The starting design was an antibody Fv, modelled with its heavy and light loops against a largely helical face of the BAG domain of bovine BAG family molecular chaperone regulator 5. Every structure and outcome here was predicted by computation, and none was measured.

Target: SHKAVWDVLGNLSEIQGEVLSFDGNRTDKNYIRLEELLTKQLLALDAVDPQGEEKCKAARKQAVKLAQNILSYLDLKS

Starting design: VH: QVQLVQSGAEVKKPGASVKVSCKAFGYTFTKHIIHWVRQAPGQGLEWVGWIFPLLGNANYAQKFQGRVTMTRDTSISTAYMELSRLRSDDTAVYYCARASRSNGAFDIWGQGTMVTVSS VL: DIQMTQSPSSVSASVGDRVTIACRASESISSFLNWYQQRPGKAPQLLIYAASDLQSGVPSRFSGSGSGTDFTLTINSLQPEDFATYYCQQSLNLPRTFGGGTKLEIK

The predicted pose of the binder on its target:
Amino acid sequence: SHKAVWDVLGNLSEIQGEVLSFDGNRTDKNYIRLEELLTKQLLALDAVDPQGEEKCKAARKQAVKLAQNILSYLDLKS
Amino acid sequence: QVQLVQSGAEVKKPGASVKVSCKAFGYTFTKHIIHWVRQAPGQGLEWVGWIFPLLGNANYAQKFQGRVTMTRDTSISTAYMELSRLRSDDTAVYYCARASRSNGAFDIWGQGTMVTVSS
Amino acid sequence: DIQMTQSPSSVSASVGDRVTIACRASESISSFLNWYQQRPGKAPQLLIYAASDLQSGVPSRFSGSGSGTDFTLTINSLQPEDFATYYCQQSLNLPRTFGGGTKLEIK
């Protein structure tokens, strides 16, 4: 469970860089890819059972917030 | 002309550290992710990690976690990769590569830096 | 991690031949596959991104196809400068992973 959250955090860090560097619009293949990757990360986080571990719960909450913030930035692209 | 120019070859003993530089020319350094890829002699390509120069955030392959650090100096458009606690199987050519902003593929590569680890 | 398997590991061919190189991903990567060419002693160079899109400046004799898990690189009418090692690379997930390479040698 903790490894699953760590993997998502790693993926989100790269996706964040790609979203901020992206120079395109909603019809580009890479926009669609980034949106799909973010959705998959959110689904993966939803599937994590922290089993009562406070560090795992906190990490998952942080990852969800990060994914939502990145998605908000992506949604601002025309 | 867009290019990445890397620092020169290094010979190191086991247990030492190496820091390779990658200077960008001809484009806005902060707008492109820089990836690091290595290639042991006669072998294939292995991804080491990446850094986003605008924010300075980085991500590393699991096998290098704890031994690699990627940094940058935006004032001189230069990325760095430092690998510590070197061992003989770290002998490789280390490349920096720029990710395309439109498709994410590695569209510009540095010339490579040979790092040799021997006792 | 997504594993990338290339075949063949090497191929001998003559100038003018048509060569096909296969790449298989251990899970679906949609069309997020890139091809690189590496000439001896040189850095890799991007040939194809997004499975089938030619990088600017790449000769039209190179083409890519596939989606999901099975991909191919095709070189039509092989030229002397095409003797190199070719790598596929998935760009869907971290870590970025490469195929083992296909060395193309002159017969």

Numbering is sequential along each chain, and residues not marked heavy or light are the target's. Heavy Ile33, Trp50 and Phe52 covered the target helix from Ser13 to Ser21, while light Phe32 lay against Arg33. Salt bridges joined heavy Arg101 to Asp23, light Asp53 to Lys29, and light Arg96 to Glu14 and Glu18. Each round mutated the incumbent, the best design so far, and was judged against it.

Round one, heavy p.Trp50Arg with light p.Phe32Lys/p.Leu94Ser, was predicted to be severely damaging. The original hydrophobic side chains had rested on Ser13, Glu14 and Arg33, and with polar replacements the antibody could not be placed reliably. Lost packing is a plausible cause, though no single mutation can be blamed.

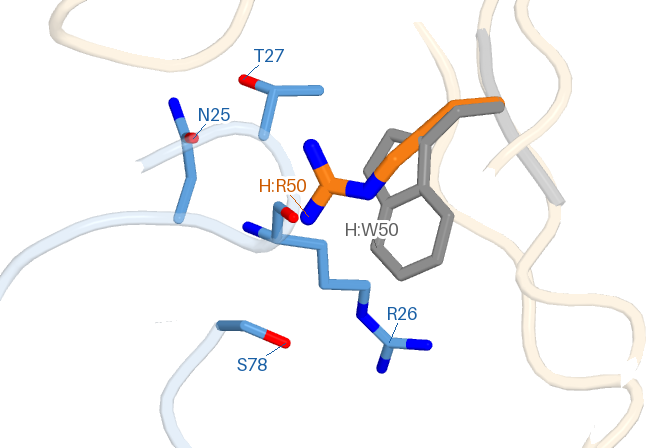
Heavy p.Trp50Arg is shown with the old binder laid onto the new pose, the old side chain gray, the new one orange, and target Asn25, Arg26, Thr27 and Ser78 blue. These views use one predicted model apiece and draw its polar contacts as dashes; the description keeps to bonds found in a majority of the models.

In round two, heavy p.Ala58Thr/p.Arg101Ser/p.Ser102Asn was predicted to be tolerated, leaving the incumbent in place. Heavy Ser101 gave up the salt bridge to Asp23, but heavy Lys31 took it over, perhaps in compensation. Heavy Asn102 kept a backbone hydrogen bond to Asn30, and heavy position 58 had no steady contact before or after.

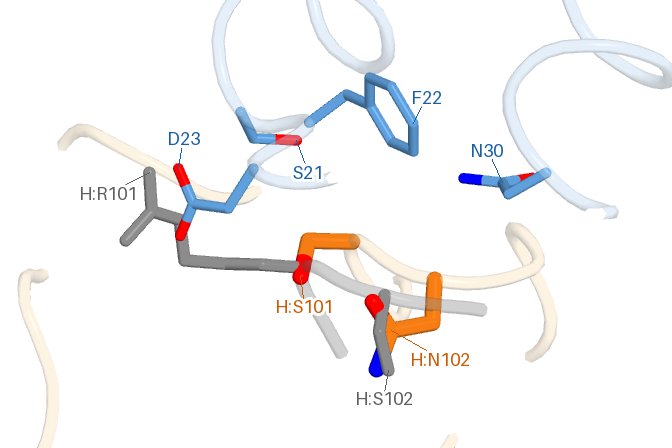
Heavy p.Arg101Ser/p.Ser102Asn appears with target Ser21, Phe22, Asp23 and Asn30.

Light p.Arg96Asn, in round three, was predicted to weaken binding. A short, neutral amide cannot reproduce arginine's salt bridges to Glu14 and Glu18, which may be why no dependable pose emerged.

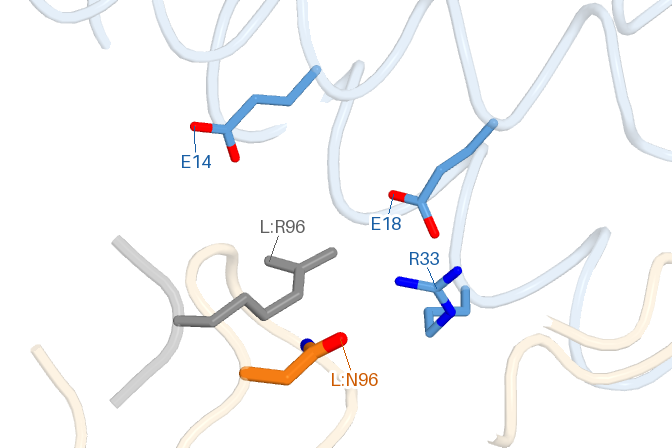
Light p.Arg96Asn appears with target Glu14, Glu18 and Arg33.

Round four combined heavy p.Arg101Val with light p.Phe32Tyr/p.Leu94Thr, and the calculation was indifferent, so none was kept. Heavy Val101 traded the Asp23 salt bridge for a hydrogen bond between backbones. Light Tyr32 added hydrogen bonds to the backbone of Lys29 and Arg33, and light Thr94 stayed against Glu14, but light Leu92 left Leu37.

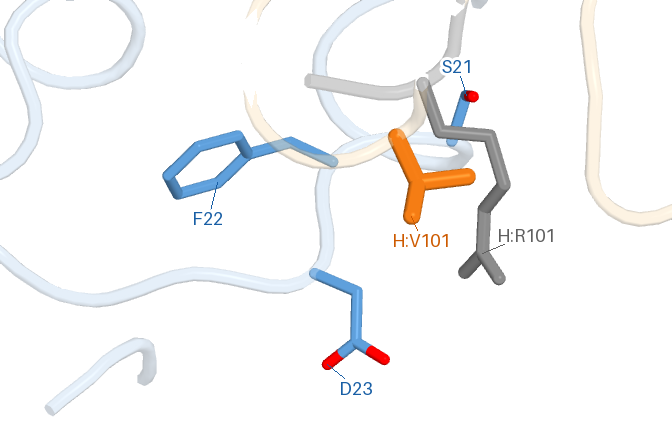
Heavy p.Arg101Val is drawn with target Ser21, Phe22 and Asp23.

Round five took light p.Phe32Tyr alone, and it was disfavored by the calculation. Phenylalanine had leaned on Arg33, whereas tyrosine left the pose uncertain. The contacts do not explain why the hydroxyl had been accommodated a round earlier.

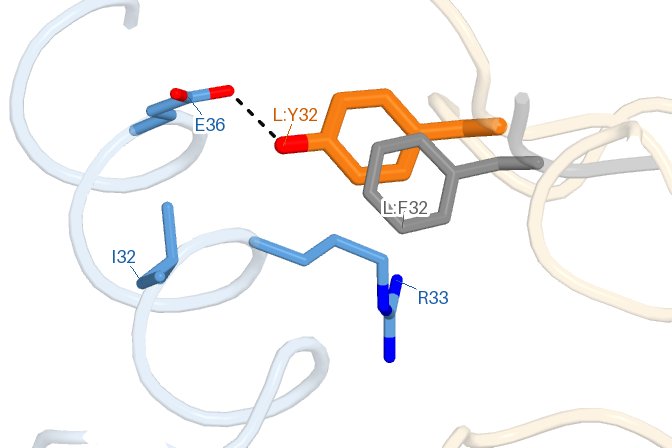
Light p.Phe32Tyr is drawn with target Ile32, Arg33 and Glu36.

In round six, heavy p.Arg101Val/p.Asn103Ile with light p.Arg96Tyr was predicted to weaken binding greatly. No convincing complex formed in the model. Heavy Asn103 had only grazed Asn30, and heavy Arg101 had been replaceable before, so suspicion fell on the charge removed beside Glu14 and Glu18.

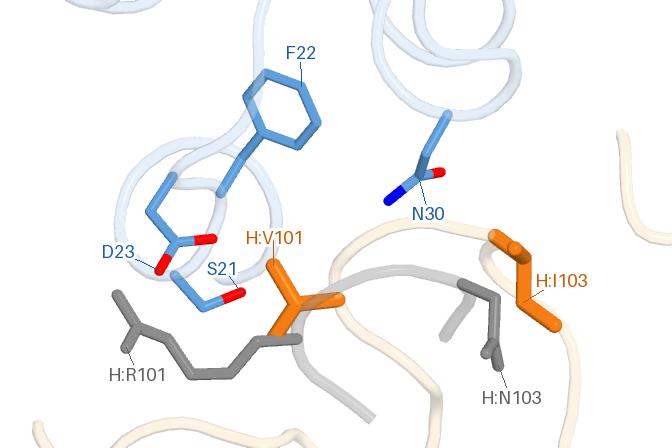
Heavy p.Arg101Val/p.Asn103Ile is shown with target Ser21, Phe22, Asp23 and Asn30.

Round seven isolated heavy p.Arg101Val, which was predicted to be advantageous and entered the incumbent. Valine still nestled against Ser21 and Asp23, and its backbone hydrogen-bonded to that of Asp23. The salt bridge passed to heavy Lys31, while light Leu92 lost Leu37. A compact side chain apparently sufficed beside this target loop when another residue supplied the charge.

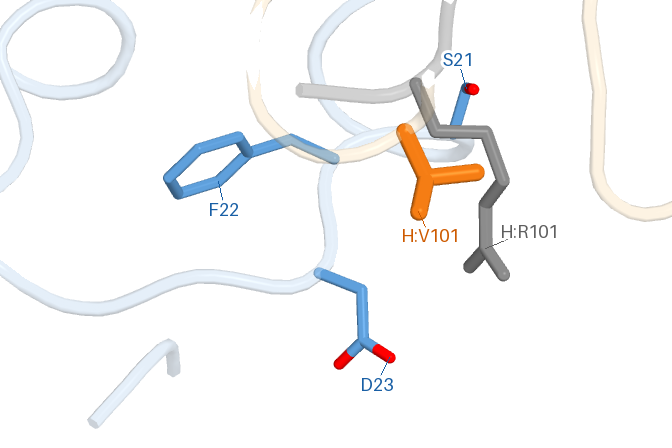
Heavy p.Arg101Val is shown with target Ser21, Phe22 and Asp23.

Heavy p.Trp50Tyr, in round eight, was strongly disfavored by the calculation. Tryptophan had spanned Ser13 and Glu14, and tyrosine gave no trustworthy pose. Together with the earlier arginine, this suggested that the broad indole surface mattered.

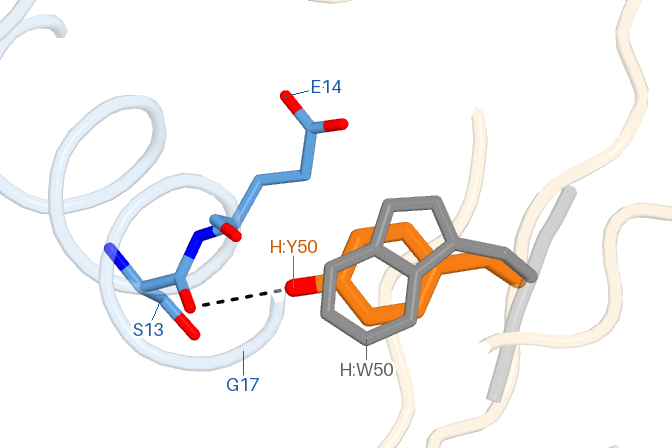
Heavy p.Trp50Tyr appears with target Ser13, Glu14 and Gly17.

Round nine brought heavy p.Ile33Asn/p.Asn103Thr with light p.Phe32Tyr, a set predicted to be highly damaging. Heavy Ile33 had covered Gly17, Glu18 and Ser21, and light Phe32 had met Lys29 and Arg33; afterwards the placement was unresolved. Asparagine may be too polar to cover a helix at glycine, but the tyrosine was already suspect.

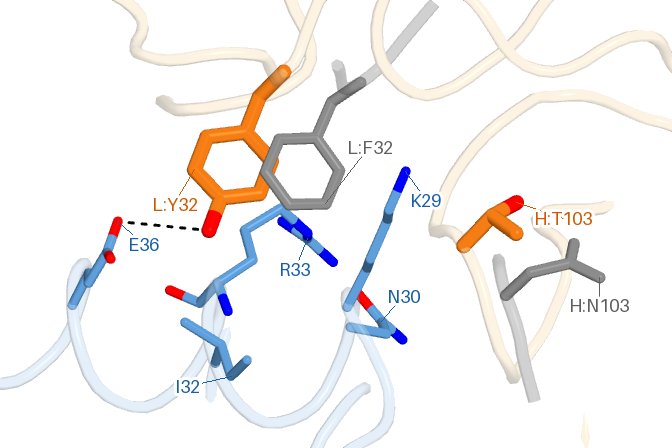
Light p.Phe32Tyr and heavy p.Asn103Thr appear with target Lys29, Asn30, Ile32, Arg33 and Glu36.

For round ten, heavy p.Lys31Arg/p.Val101Ile/p.Ser102Thr was predicted to weaken binding sharply. The old residues had lined Ser21 to Asp23, and their replacements yielded no reliable arrangement. Each mutation was conservative but added bulk, so crowding at this loop is one possible reading.

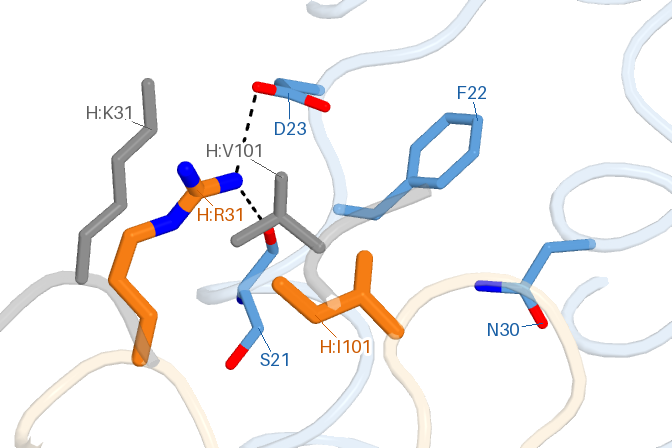
Heavy p.Lys31Arg/p.Val101Ile is drawn with target Ser21, Phe22, Asp23 and Asn30.

Round eleven joined heavy p.Phe52Leu to light p.Asp53Gln/p.Ser91Trp, and the calculation heavily disfavored it. It removed a ring from Gly17, Leu20 and Ser21, neutralized the partner of Lys29, and enlarged a residue beside Arg33. Without a credible pose, these effects could not be separated.

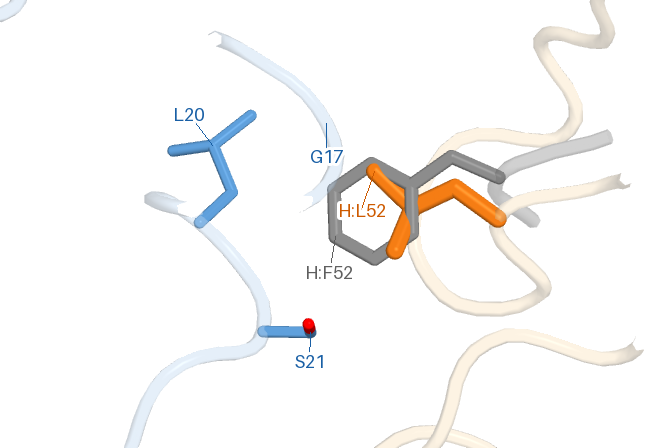
Heavy p.Phe52Leu is drawn with target Gly17, Leu20 and Ser21.

In round twelve, light p.Ser31Trp/p.Phe32Tyr/p.Ser91Glu was predicted to be tolerated but was not retained. Light Trp31 settled on Arg33, light Glu91 formed a salt bridge with it, and light Tyr32 shifted to Glu36, Leu37 and Lys40. The heavy chain meanwhile lost its Asp23 salt bridge and its packing against Leu20, possibly cancelling those gains.

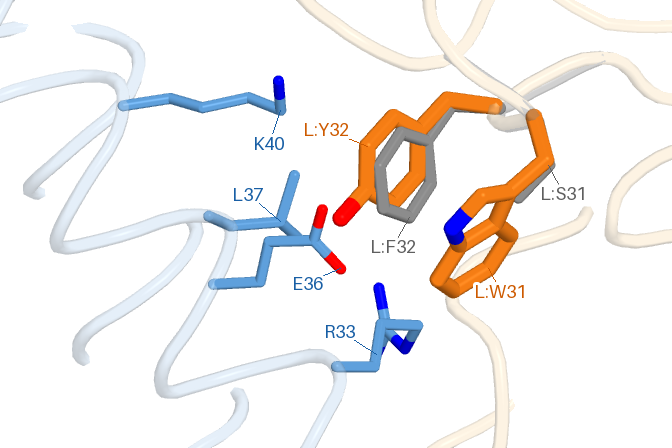
Light p.Ser31Trp/p.Phe32Tyr is shown with target Arg33, Glu36, Leu37 and Lys40, the old binder laid onto the new pose.

Round thirteen, heavy p.Ile33Phe/p.Ala99Lys/p.Asn103Thr, was predicted to strengthen binding, and all three mutations were carried forward. Where alanine had made no steady contact, heavy Lys99 formed salt bridges with Glu14 and Glu18, despite lying near the like-charged Arg33. Heavy Phe33 covered Gly17 and Glu18 and reached Glu14 instead of Ser21, while heavy Thr103 merely brushed Arg33. Heavy His35 gained a hydrogen bond to Glu14 and light Ser30 to Lys40, although some packing on Leu20, Ser21 and Arg33 disappeared. Fuller engagement of the acidic patch probably helped, but no mutation was tested separately.

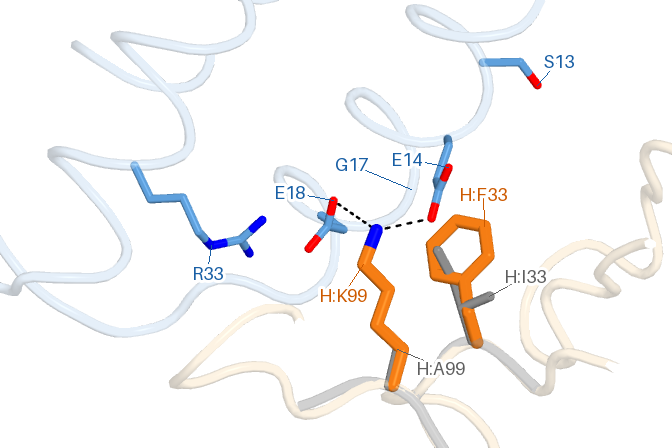
Heavy p.Ile33Phe/p.Ala99Lys is shown with target Ser13, Glu14, Gly17, Glu18 and Arg33, the old binder laid onto the new pose.

Heavy p.Ala58Thr with light p.Ser31Asn/p.Arg96Lys, in round fourteen, was favored by the calculation and became the incumbent. Light Lys96 preserved the Glu14 salt bridge, light Asn31 came just within reach of Glu36, and heavy Thr58 made no lasting contact. Light Phe32 gained packing against Arg33 and Lys40, so the benefit may have been indirect.

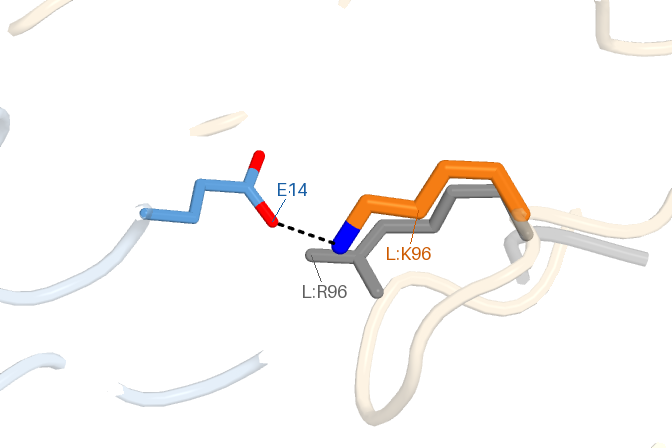
Light p.Arg96Lys appears with target Glu14.

In round fifteen, heavy p.Phe52Tyr left predicted binding about unchanged, and the incumbent stood. Tyrosine kept the contact with Gly17, reached Leu20, and hydrogen-bonded to Ser21 and the Gly17 backbone. Light Phe32, however, came away from Arg33 and Lys40, which may have offset the new bonds.

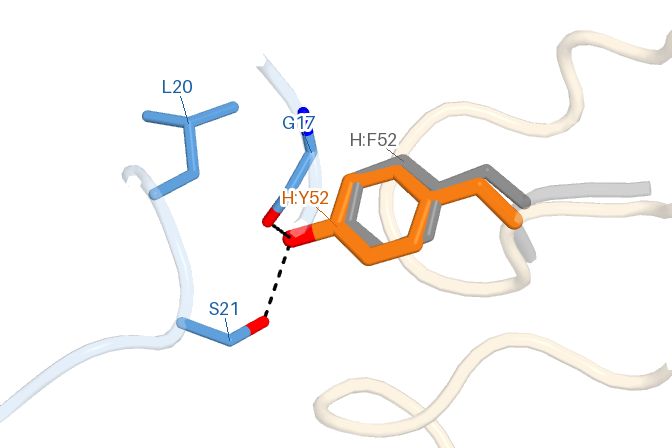
Heavy p.Phe52Tyr appears with target Gly17, Leu20 and Ser21.

The best design was therefore that of round fourteen, carrying heavy p.Ile33Phe/p.Ala58Thr/p.Ala99Lys/p.Arg101Val/p.Asn103Thr and light p.Ser31Asn/p.Arg96Lys. The calculation favored it over the start by a wide margin and modelled its interface with confidence.

Final design: VH: QVQLVQSGAEVKKPGASVKVSCKAFGYTFTKHFIHWVRQAPGQGLEWVGWIFPLLGNTNYAQKFQGRVTMTRDTSISTAYMELSRLRSDDTAVYYCARKSVSTGAFDIWGQGTMVTVSS VL: DIQMTQSPSSVSASVGDRVTIACRASESISNFLNWYQQRPGKAPQLLIYAASDLQSGVPSRFSGSGSGTDFTLTINSLQPEDFATYYCQQSLNLPKTFGGGTKLEIK

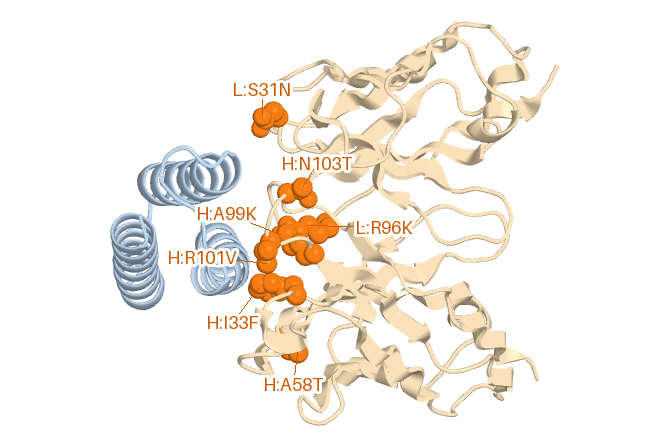
The whole final complex has the target in pale blue and the binder in pale orange, with side chains that differ from the start as orange spheres.

What the predictions favored against this target was positive charge facing Glu14 and Glu18, from heavy Lys99 and a basic residue at light position 96. Beside that charge they favored aromatic cover for the helix from Ser13 to Glu18, provided by heavy Phe33, Trp50 and a ring at heavy position 52. Compact valine suited heavy position 101, near the Asp23 loop and Asn30. Along the stretch from Lys29 to Lys40, light Phe32 supplied packing and light Asp53 answered the charge of Lys29.

The predictions argued against neutralizing light position 96, replacing heavy Trp50, or introducing light Tyr32 on its own. Less certainly, because those mutations came in groups, they discouraged a small polar residue at heavy position 33 and extra bulk around the Asp23 loop. New hydrogen bonds and salt bridges did not by themselves ensure stronger predicted binding, since contacts elsewhere often gave way.